The target is a restriction endonuclease type IV Mrr domain-containing protein, possibly just one domain of it.

Target sequence: MSKEMRKGTDFEQDTADFFAAVLGDDRIERRVKHGHNDRGDIAGLYVRGKRTVVECKNCNEMRLSDWVNQAEEERLNDDAEFGVVVHKRRGCGQKKFGQNYCTMTLETFAAIIAGAHELLEECNAD

Starting nanobody sequence: QVQLAETGGGLVQPGGARTLSCAASESIKGMASLGWYRQAPGKPRELVAEISIHRKTDYGDSLKGRFTISRDNAANTVNLQMNNLAPEDTALYYCNAERYPGGYLLDYWGQGTQVTVSS

Modelled complex:
């Protein structure tokens, strides 16, 4: 039994659909934007009760430094606690959507584990 | 394994209406997509209607306006309202669900319910 190919979605919409489905929360949706890239591409995503911005990239070239810096700017604009980049992995279409990449700084990942940036301890100087 | 059970089929007069319902064995809140497909004998299966988790809809050619899909998360059902039925709508109607266990999209299908519009 062949299913017709899913039609008309883009990477940002697919990302919103993925999060909404796996987290069981249809309030996670594609952000309707005023202006370019101000607050990320996904609305309604919370991690440990903290707002999290997502910047979506469907590009052939990997520009991780630029993308992470963009996500950080959007995080500050939204007054969010975390910012991440969801980006296309070659060969991961709609059937393997969860296998696409999520990139963040190491500090952001640690902050997610701890529950907030404020909960991170500074490294000691000698 | 998600089990899907269709109800609401049967014999209908031309111009009549009918609502098909599909009940799922697991919560539909996490289904990325829910839909209805149909197949008449000797014809290929075709999309009737599909609804995303964000309630975006897509309909088969010429069915928009007569057919309406909805998902009811509280009742755990996906429904198809069919209006102004004609003999060409006679088919076996299948419920379909998609979800992401383990990061991969998987399909589930019901056994189908027959809708027959008398000629």
């Amino acid at each position: 039994m062949s299913k017709e190919m899913r039609k008309g979605t883009d990477f940002e919409q697919d990302t919103a659909d993925f999060f909404a489905a796996v987290l069981g929360d249809d309030r996670i949706e594609r952000r309707v934007k005023h202006g370019h890239n101000d607050r990320g591409d996904i609305a309604g995503l919370y991690v440990r009760g903290k707002r999290t911005v997502v910047e979506c990239k469907n590009c052939n070239e990997m520009r991780l430094s630029d993308w992470v810096n963009q996500a950080e700017e959007e995080r500050l604009n939204d007054d969010a606690e975390f910012g991440v980049v969801v980006h296309k992995r070659r060969g991961c279409g709609q059937k393997k959507f969860g296998q696409n990449y999520c990139t963040m700084t190491l500090e952001t990942f640690a902050a997610i584990i701890a529950g907030a940036h404020e909960l991170l301890e500074e490294c000691n100087a000698d | 394994q998600v089990q899907l059970a269709e109800t609401g089929g049967g014999l209908v007069q031309p111009g009549g209406a009918r609502t098909l319902s599909c009940a799922a064995s697991e919560s539909i809140k996490g289904m990325a997509s829910l839909g209805w497909y149909r197949q008449a004998p000797g014809k290929p299966r075709e999309l009737v209607a599909e609804i995303s988790i964000h309630r975006k809809t897509d309909y088969g050619d010429s069915l928009k306006g007569r057919f309406t899909i909805s998902r009811d998360n509280a009742a755990n059902t996906v429904n198809l309202q069919m209006n102004n039925l004609a003999p060409e709508d006679t088919a076996l109607y299948y419920c379909n669900a998609e979800r992401y266990p383990g990061g991969y999209l998987l399909d589930y299908w019901g056994q189908g319910t027959q809708v027959t519009v008398s000629s």

The site spans the target's N-terminus, including K3 and R6, a helix running through Q13 to V22, the loop from G24 to E29, and the stretch from Q94 to Q99. Numbering is sequential along each chain, without an antibody scheme. All structures and outcomes here are computed, not measured. Each mutant is made from, and compared with, the best design so far.

Q: Binder A32, in CDR1, only grazes target A21. Where is the A32L mutant predicted to land relative to the starting design?

A: Above it, so L32 is carried forward. The leucine packs against target D17, probably filling space that alanine leaves empty. Elsewhere, binder Y100 gains a hydrogen bond to the backbone of target Q94, while binder Y37 and G103 lose theirs to the target.

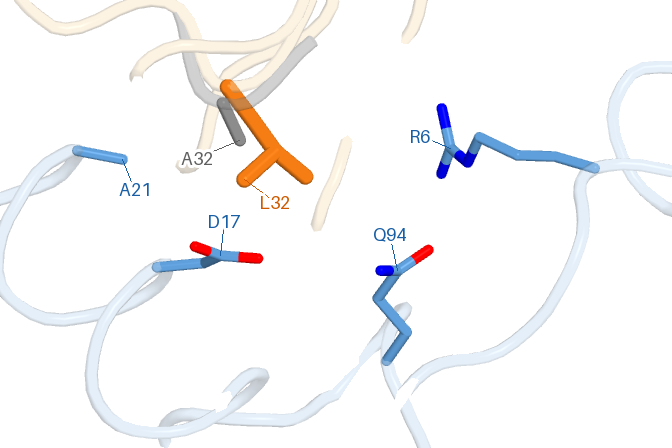
A32L near target D17, A21 and Q94, with the old side chain gray, the new one orange and target residues blue. The close-ups each come from a single predicted structure, whose polar contacts are dashed; the text counts only contacts that most of the models share.

Q: Binder Y100, in CDR3, lies against target F18, A21, V22 and F97 and hydrogen-bonds to the Q94 backbone. Is predicted binding lost or gained with Y100V?

A: It declines sharply, and the mutant cannot be placed reliably on the target. Valine is hydrophobic, but probably too short to cover this nonpolar patch, and it has no hydroxyl.

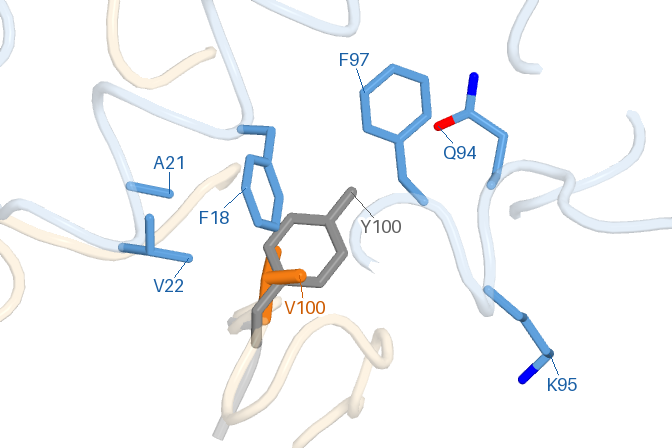
Y100V with target F18, A21, V22 and F97.

Q: Binder R55, in CDR2, forms a salt bridge with target D26. Is the R55G mutant modelled as a tighter or a looser binder?

A: Looser. Glycine makes no lasting contact with the target. Losing the charge pair is the likely cost, and a more flexible loop may add to it.

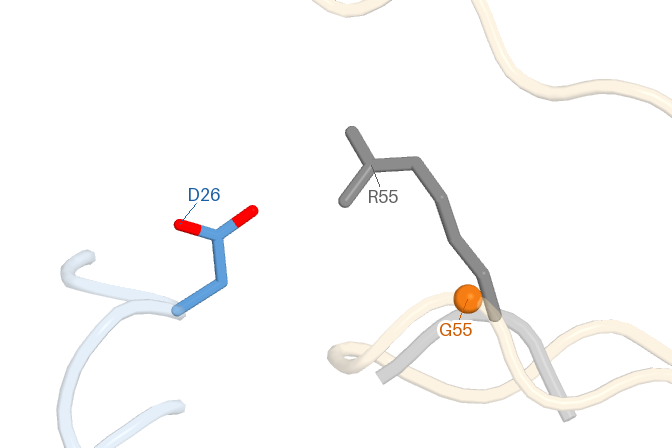
R55G beside target D26.

Q: Binder D107, in CDR3, rests against target K3. How does D107W affect predicted recognition of the target?

A: Recognition suffers badly, and no dependable binding arrangement emerges. A small acid suits a neighbouring lysine, whereas tryptophan removes the charge and may be too bulky to fit.

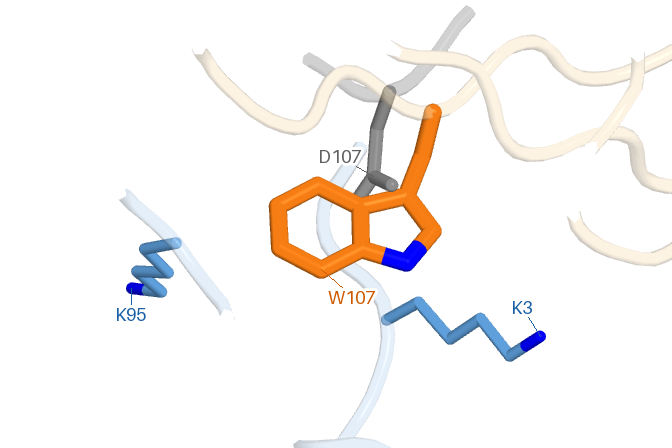
D107W near target K3 and K95.

Q: Binder Y104, in CDR3, packs against target K96. What is the expected binding outcome of Y104H?

A: Probably diminished binding. Histidine only brushes target K95, K96 and Q99. Its smaller, more polar ring seems a poorer surface for the lysine's carbon chain.

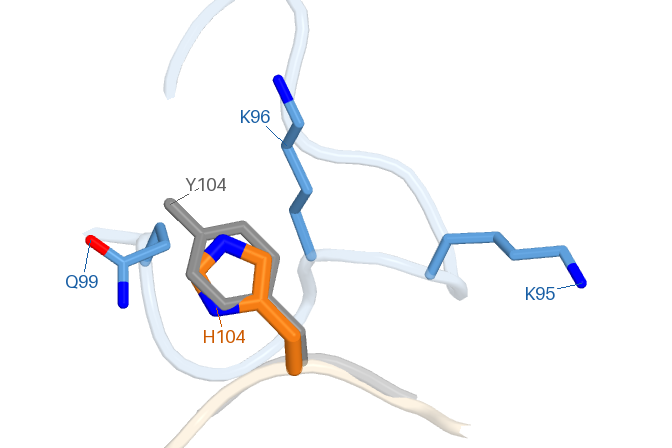
Y104H with target K95, K96 and Q99.

Q: Binder Y100 covers the target's nonpolar patch around F18 and V22. Does Y100N improve or worsen predicted recognition?

A: It worsens greatly, again with no trustworthy placement. Asparagine can form hydrogen bonds but is short and polar. Taken with valine, this suggests that the patch needs tyrosine's reach and broad ring.

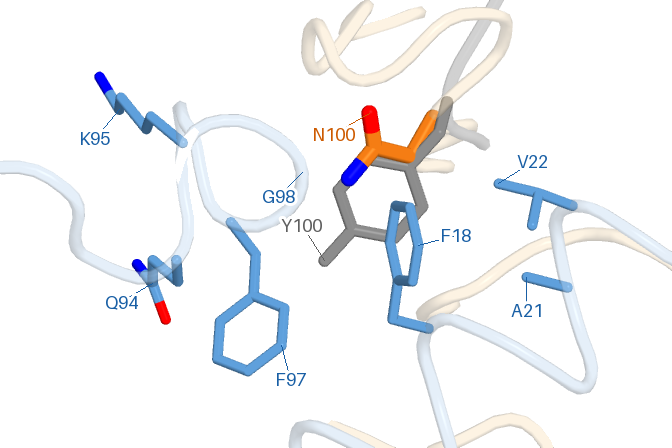
Y100N with target F18, A21, V22 and F97.

Q: Binder G103, in CDR3, skims the target from K95 to Q99. Where is the G103R mutant predicted to land relative to the best design so far?

A: Above it, and R103 is kept. Arginine packs against target Q99 and hydrogen-bonds to it, which probably outweighs binder Y100 losing contact with target F97.

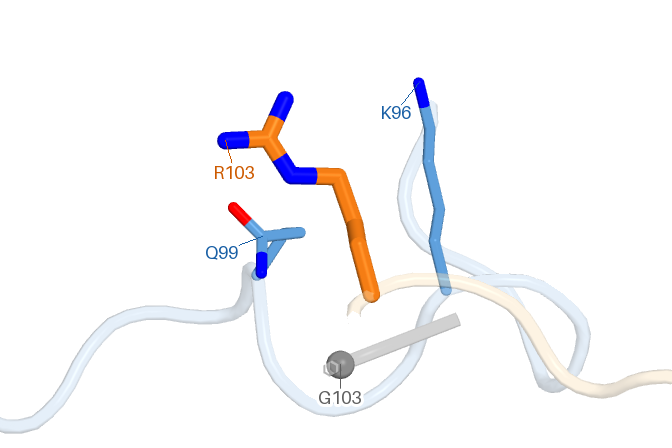
G103R near target K96 and Q99.

Q: Binder L105, in CDR3, packs against target K95, and their backbones share a hydrogen bond. Is predicted binding lost or gained with L105R?

A: It falls steeply. Arginine keeps both interactions, so the contacts do not explain the drop. One possibility is that a positive charge is unwelcome near target K95 and R6.

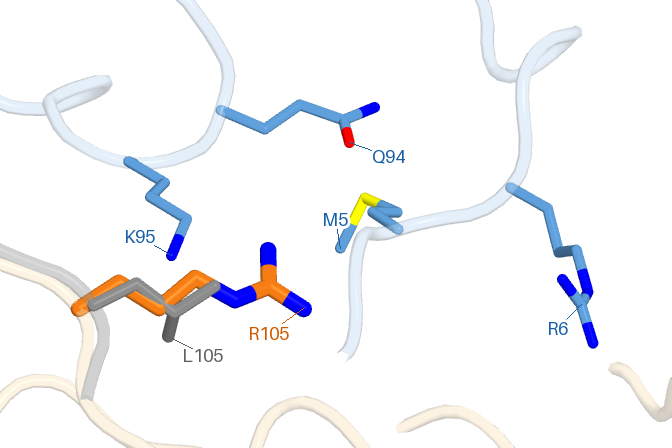
L105R with target R6, Q94 and K95.

Q: In the binder, G30 of CDR1 grazes target A21 and G24, and D58 of CDR2 has no stable contact. H54, also in CDR2, packs against target A16, D17, D26 and E29, and hydrogen-bonds to D17 and the I28 backbone. Is G30F/H54R/D58Y modelled as tighter or looser?

A: Much looser. Binder F30 lies against target G24, D25 and D26, while Y58 just reaches target R6. Binder R54 forms a salt bridge with target D17 and hydrogen-bonds to the backbones of A16, D26 and I28. These plausible contacts do not account for the loss, and this mutant cannot show which replacement is responsible.

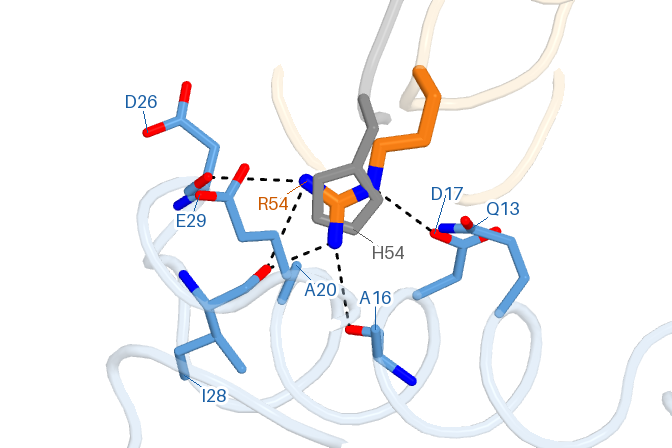
H54R from the triple mutant, with target A16, D17, D26 and I28.

Q: Binder H54 sits between the target helix at D17 and the loop at I28. What does H54R alone do to predicted recognition?

A: Recognition suffers heavily. Arginine makes the same salt bridge and backbone hydrogen bonds as in the triple mutant. In this design, attractive-looking contacts are not enough, and the reason is unclear.

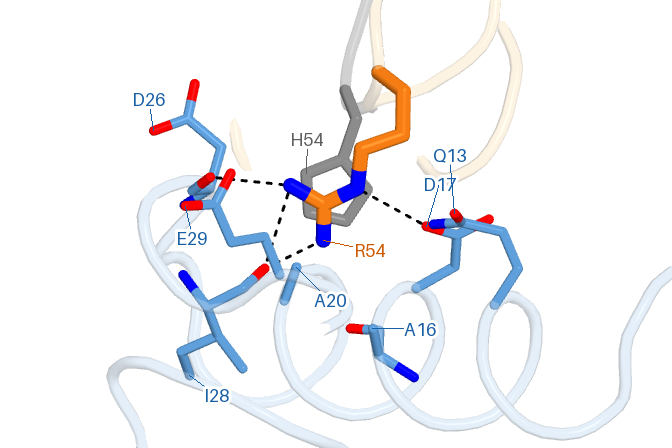
H54R alone, with target A16, D17, D26 and I28.

Q: Binder P101, in CDR3, has no consistent contact with the target. What is the expected binding outcome of P101E?

A: Probably improved binding, so E101 stays. The glutamate makes no consistent contact either, but neighbouring Y100 regains its packing against target F97. Removing proline's constraint may let the loop settle better.

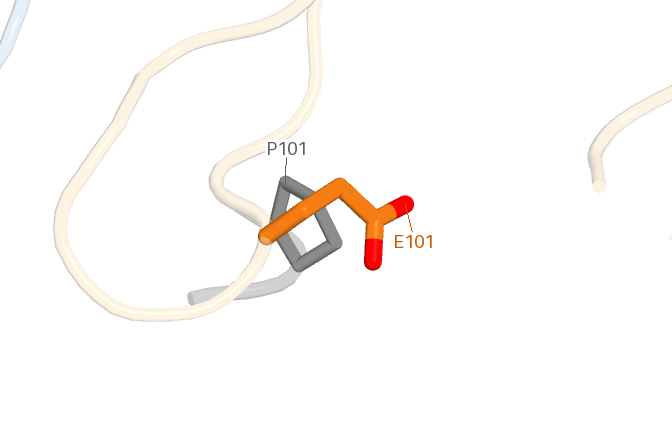
P101E, with no target residue close enough to draw.

Q: Binder H54 still hydrogen-bonds to target D17 and I28, D58 grazes target K7, and R103 packs against target Q99. Does H54R/D58Y/R103S improve or worsen predicted recognition?

A: It improves, and all three replacements are carried forward. Binder R54 makes its familiar contacts, Y58 makes no lasting ones, and R55 loses its salt bridge to target D26. Binder S103 hydrogen-bonds to the backbones of target F97 and G98, and also to Q99.

A small polar residue may let CDR3 lie closer to the target. That is a tempting explanation, since H54R fared poorly before. However, R103S is not tested alone, and E101 is now present too, so no single replacement can take the credit.

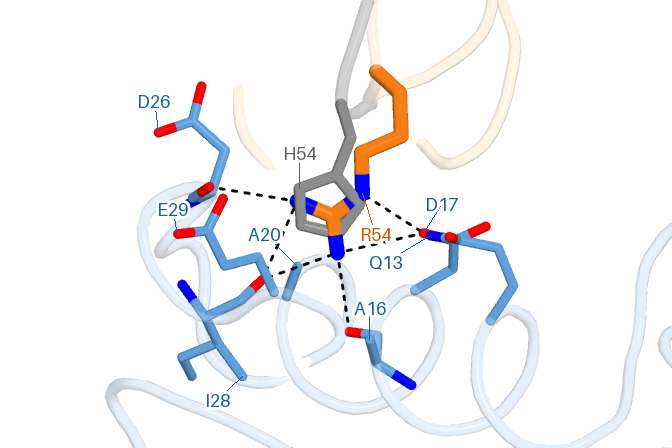
H54R from H54R/D58Y/R103S, with target A16, D17, D26 and I28.

Q: Binder G102, in CDR3, lightly touches target F18 and V22. Where is the G102P mutant predicted to land relative to the best design so far?

A: Below it. Proline still grazes target F18, but binder S103 loses its hydrogen bonds to the F97 and G98 backbones. The rigid ring probably disfavors the loop shape that those bonds require.

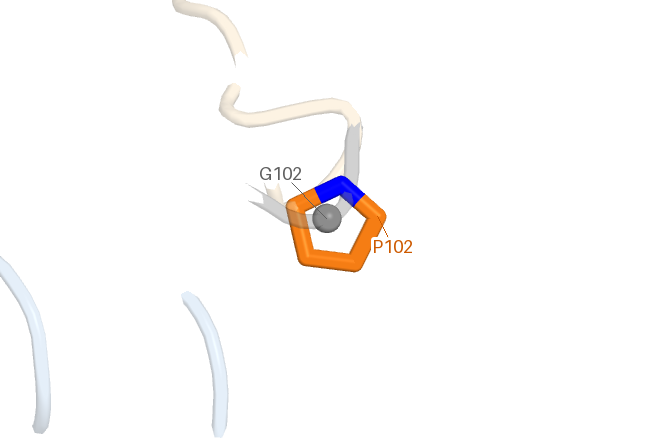
G102P, with no target residue near enough to draw.

Q: Binder L32 packs against target D17 and Q94, R54 links target D17 with the loop around I28, and S103 bonds to target F97, G98 and Q99. Is predicted binding lost or gained with L32Y/R54S/S103G?

A: It drops a long way. Binder Y32 adds contact with target A21 and a hydrogen bond to Q94. However, S54 bonds only to target Q13 and D17, and G103 merely skims the surface. Giving up two hydrogen-bond networks probably outweighs the additions, though the individual effects cannot be separated.

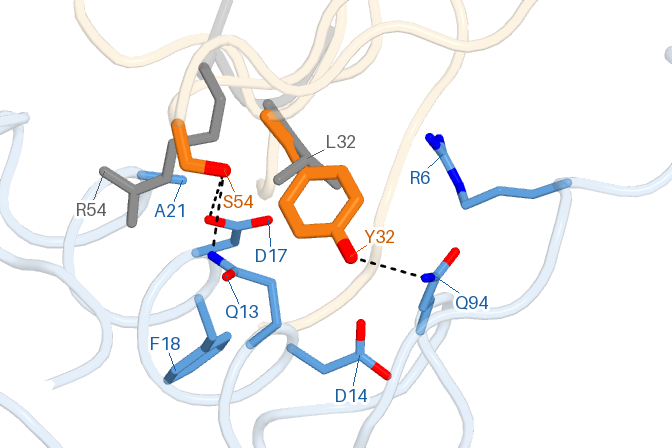
R54S and L32Y with target Q13, D17, A21 and Q94.

Q: Binder K29, in CDR1, rests on target G24, L32 packs against target D17 and Q94, and G102 grazes target F18 and V22. Is K29S/L32N/G102I modelled as tighter or looser?

A: Far looser, with no reliable placement on the target. Serine and asparagine may give up CDR1 packing, and branched isoleucine may distort CDR3. Any or all could be responsible.

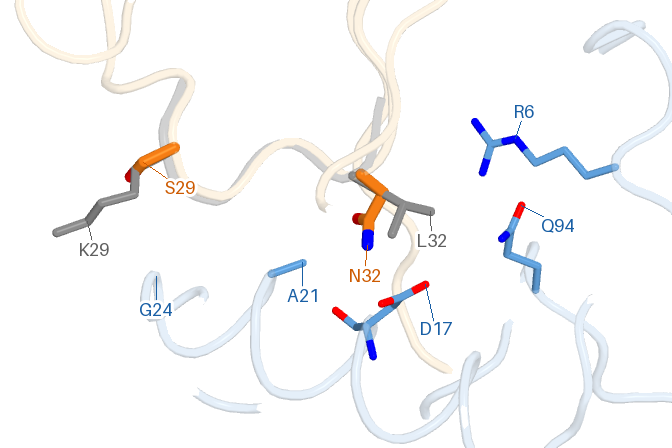
L32N and K29S laid onto the earlier design's pose, near target D17, G24 and Q94.

The best design overall carries A32L/H54R/D58Y/P101E/G103S. It is predicted to bind far better than the starting nanobody, with a confidently modelled interface.

Final sequence: QVQLAETGGGLVQPGGARTLSCAASESIKGMLSLGWYRQAPGKPRELVAEISIRRKTYYGDSLKGRFTISRDNAANTVNLQMNNLAPEDTALYYCNAERYEGSYLLDYWGQGTQVTVSS

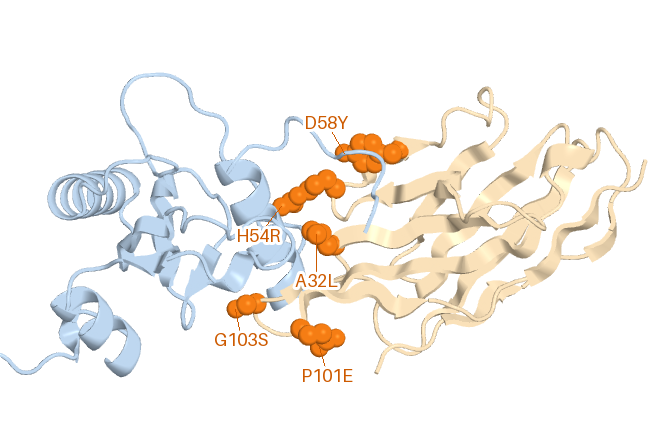
The final complex, with the target pale blue, the binder pale orange and side chains that differ from the start as orange spheres.

For this target, the predictions favor tyrosine at binder position 100, covering target F18, A21, V22 and F97. Around it they favor glutamate over proline at 101, glycine at 102, and a polar side chain at 103 that reaches target Q99, with serine also bonding to the target backbone. Binder Y104 and L105 supply aromatic and aliphatic packing against target K96 and K95.

Along the target helix, the favored design places hydrophobic L32 and I53 against D17. Its R54 ties target D17 to the nearby loop, but appears in an improved design only alongside Y58, E101 and S103. Binder E50 and E98 pair with target R6, and N96 hydrogen-bonds to target K3, though none of these three is varied.

The predictions argue against short side chains at binder position 100, proline at 102, histidine at 104, arginine at 105, tryptophan in place of the acid at 107, and glycine at 55 where arginine pairs with target D26.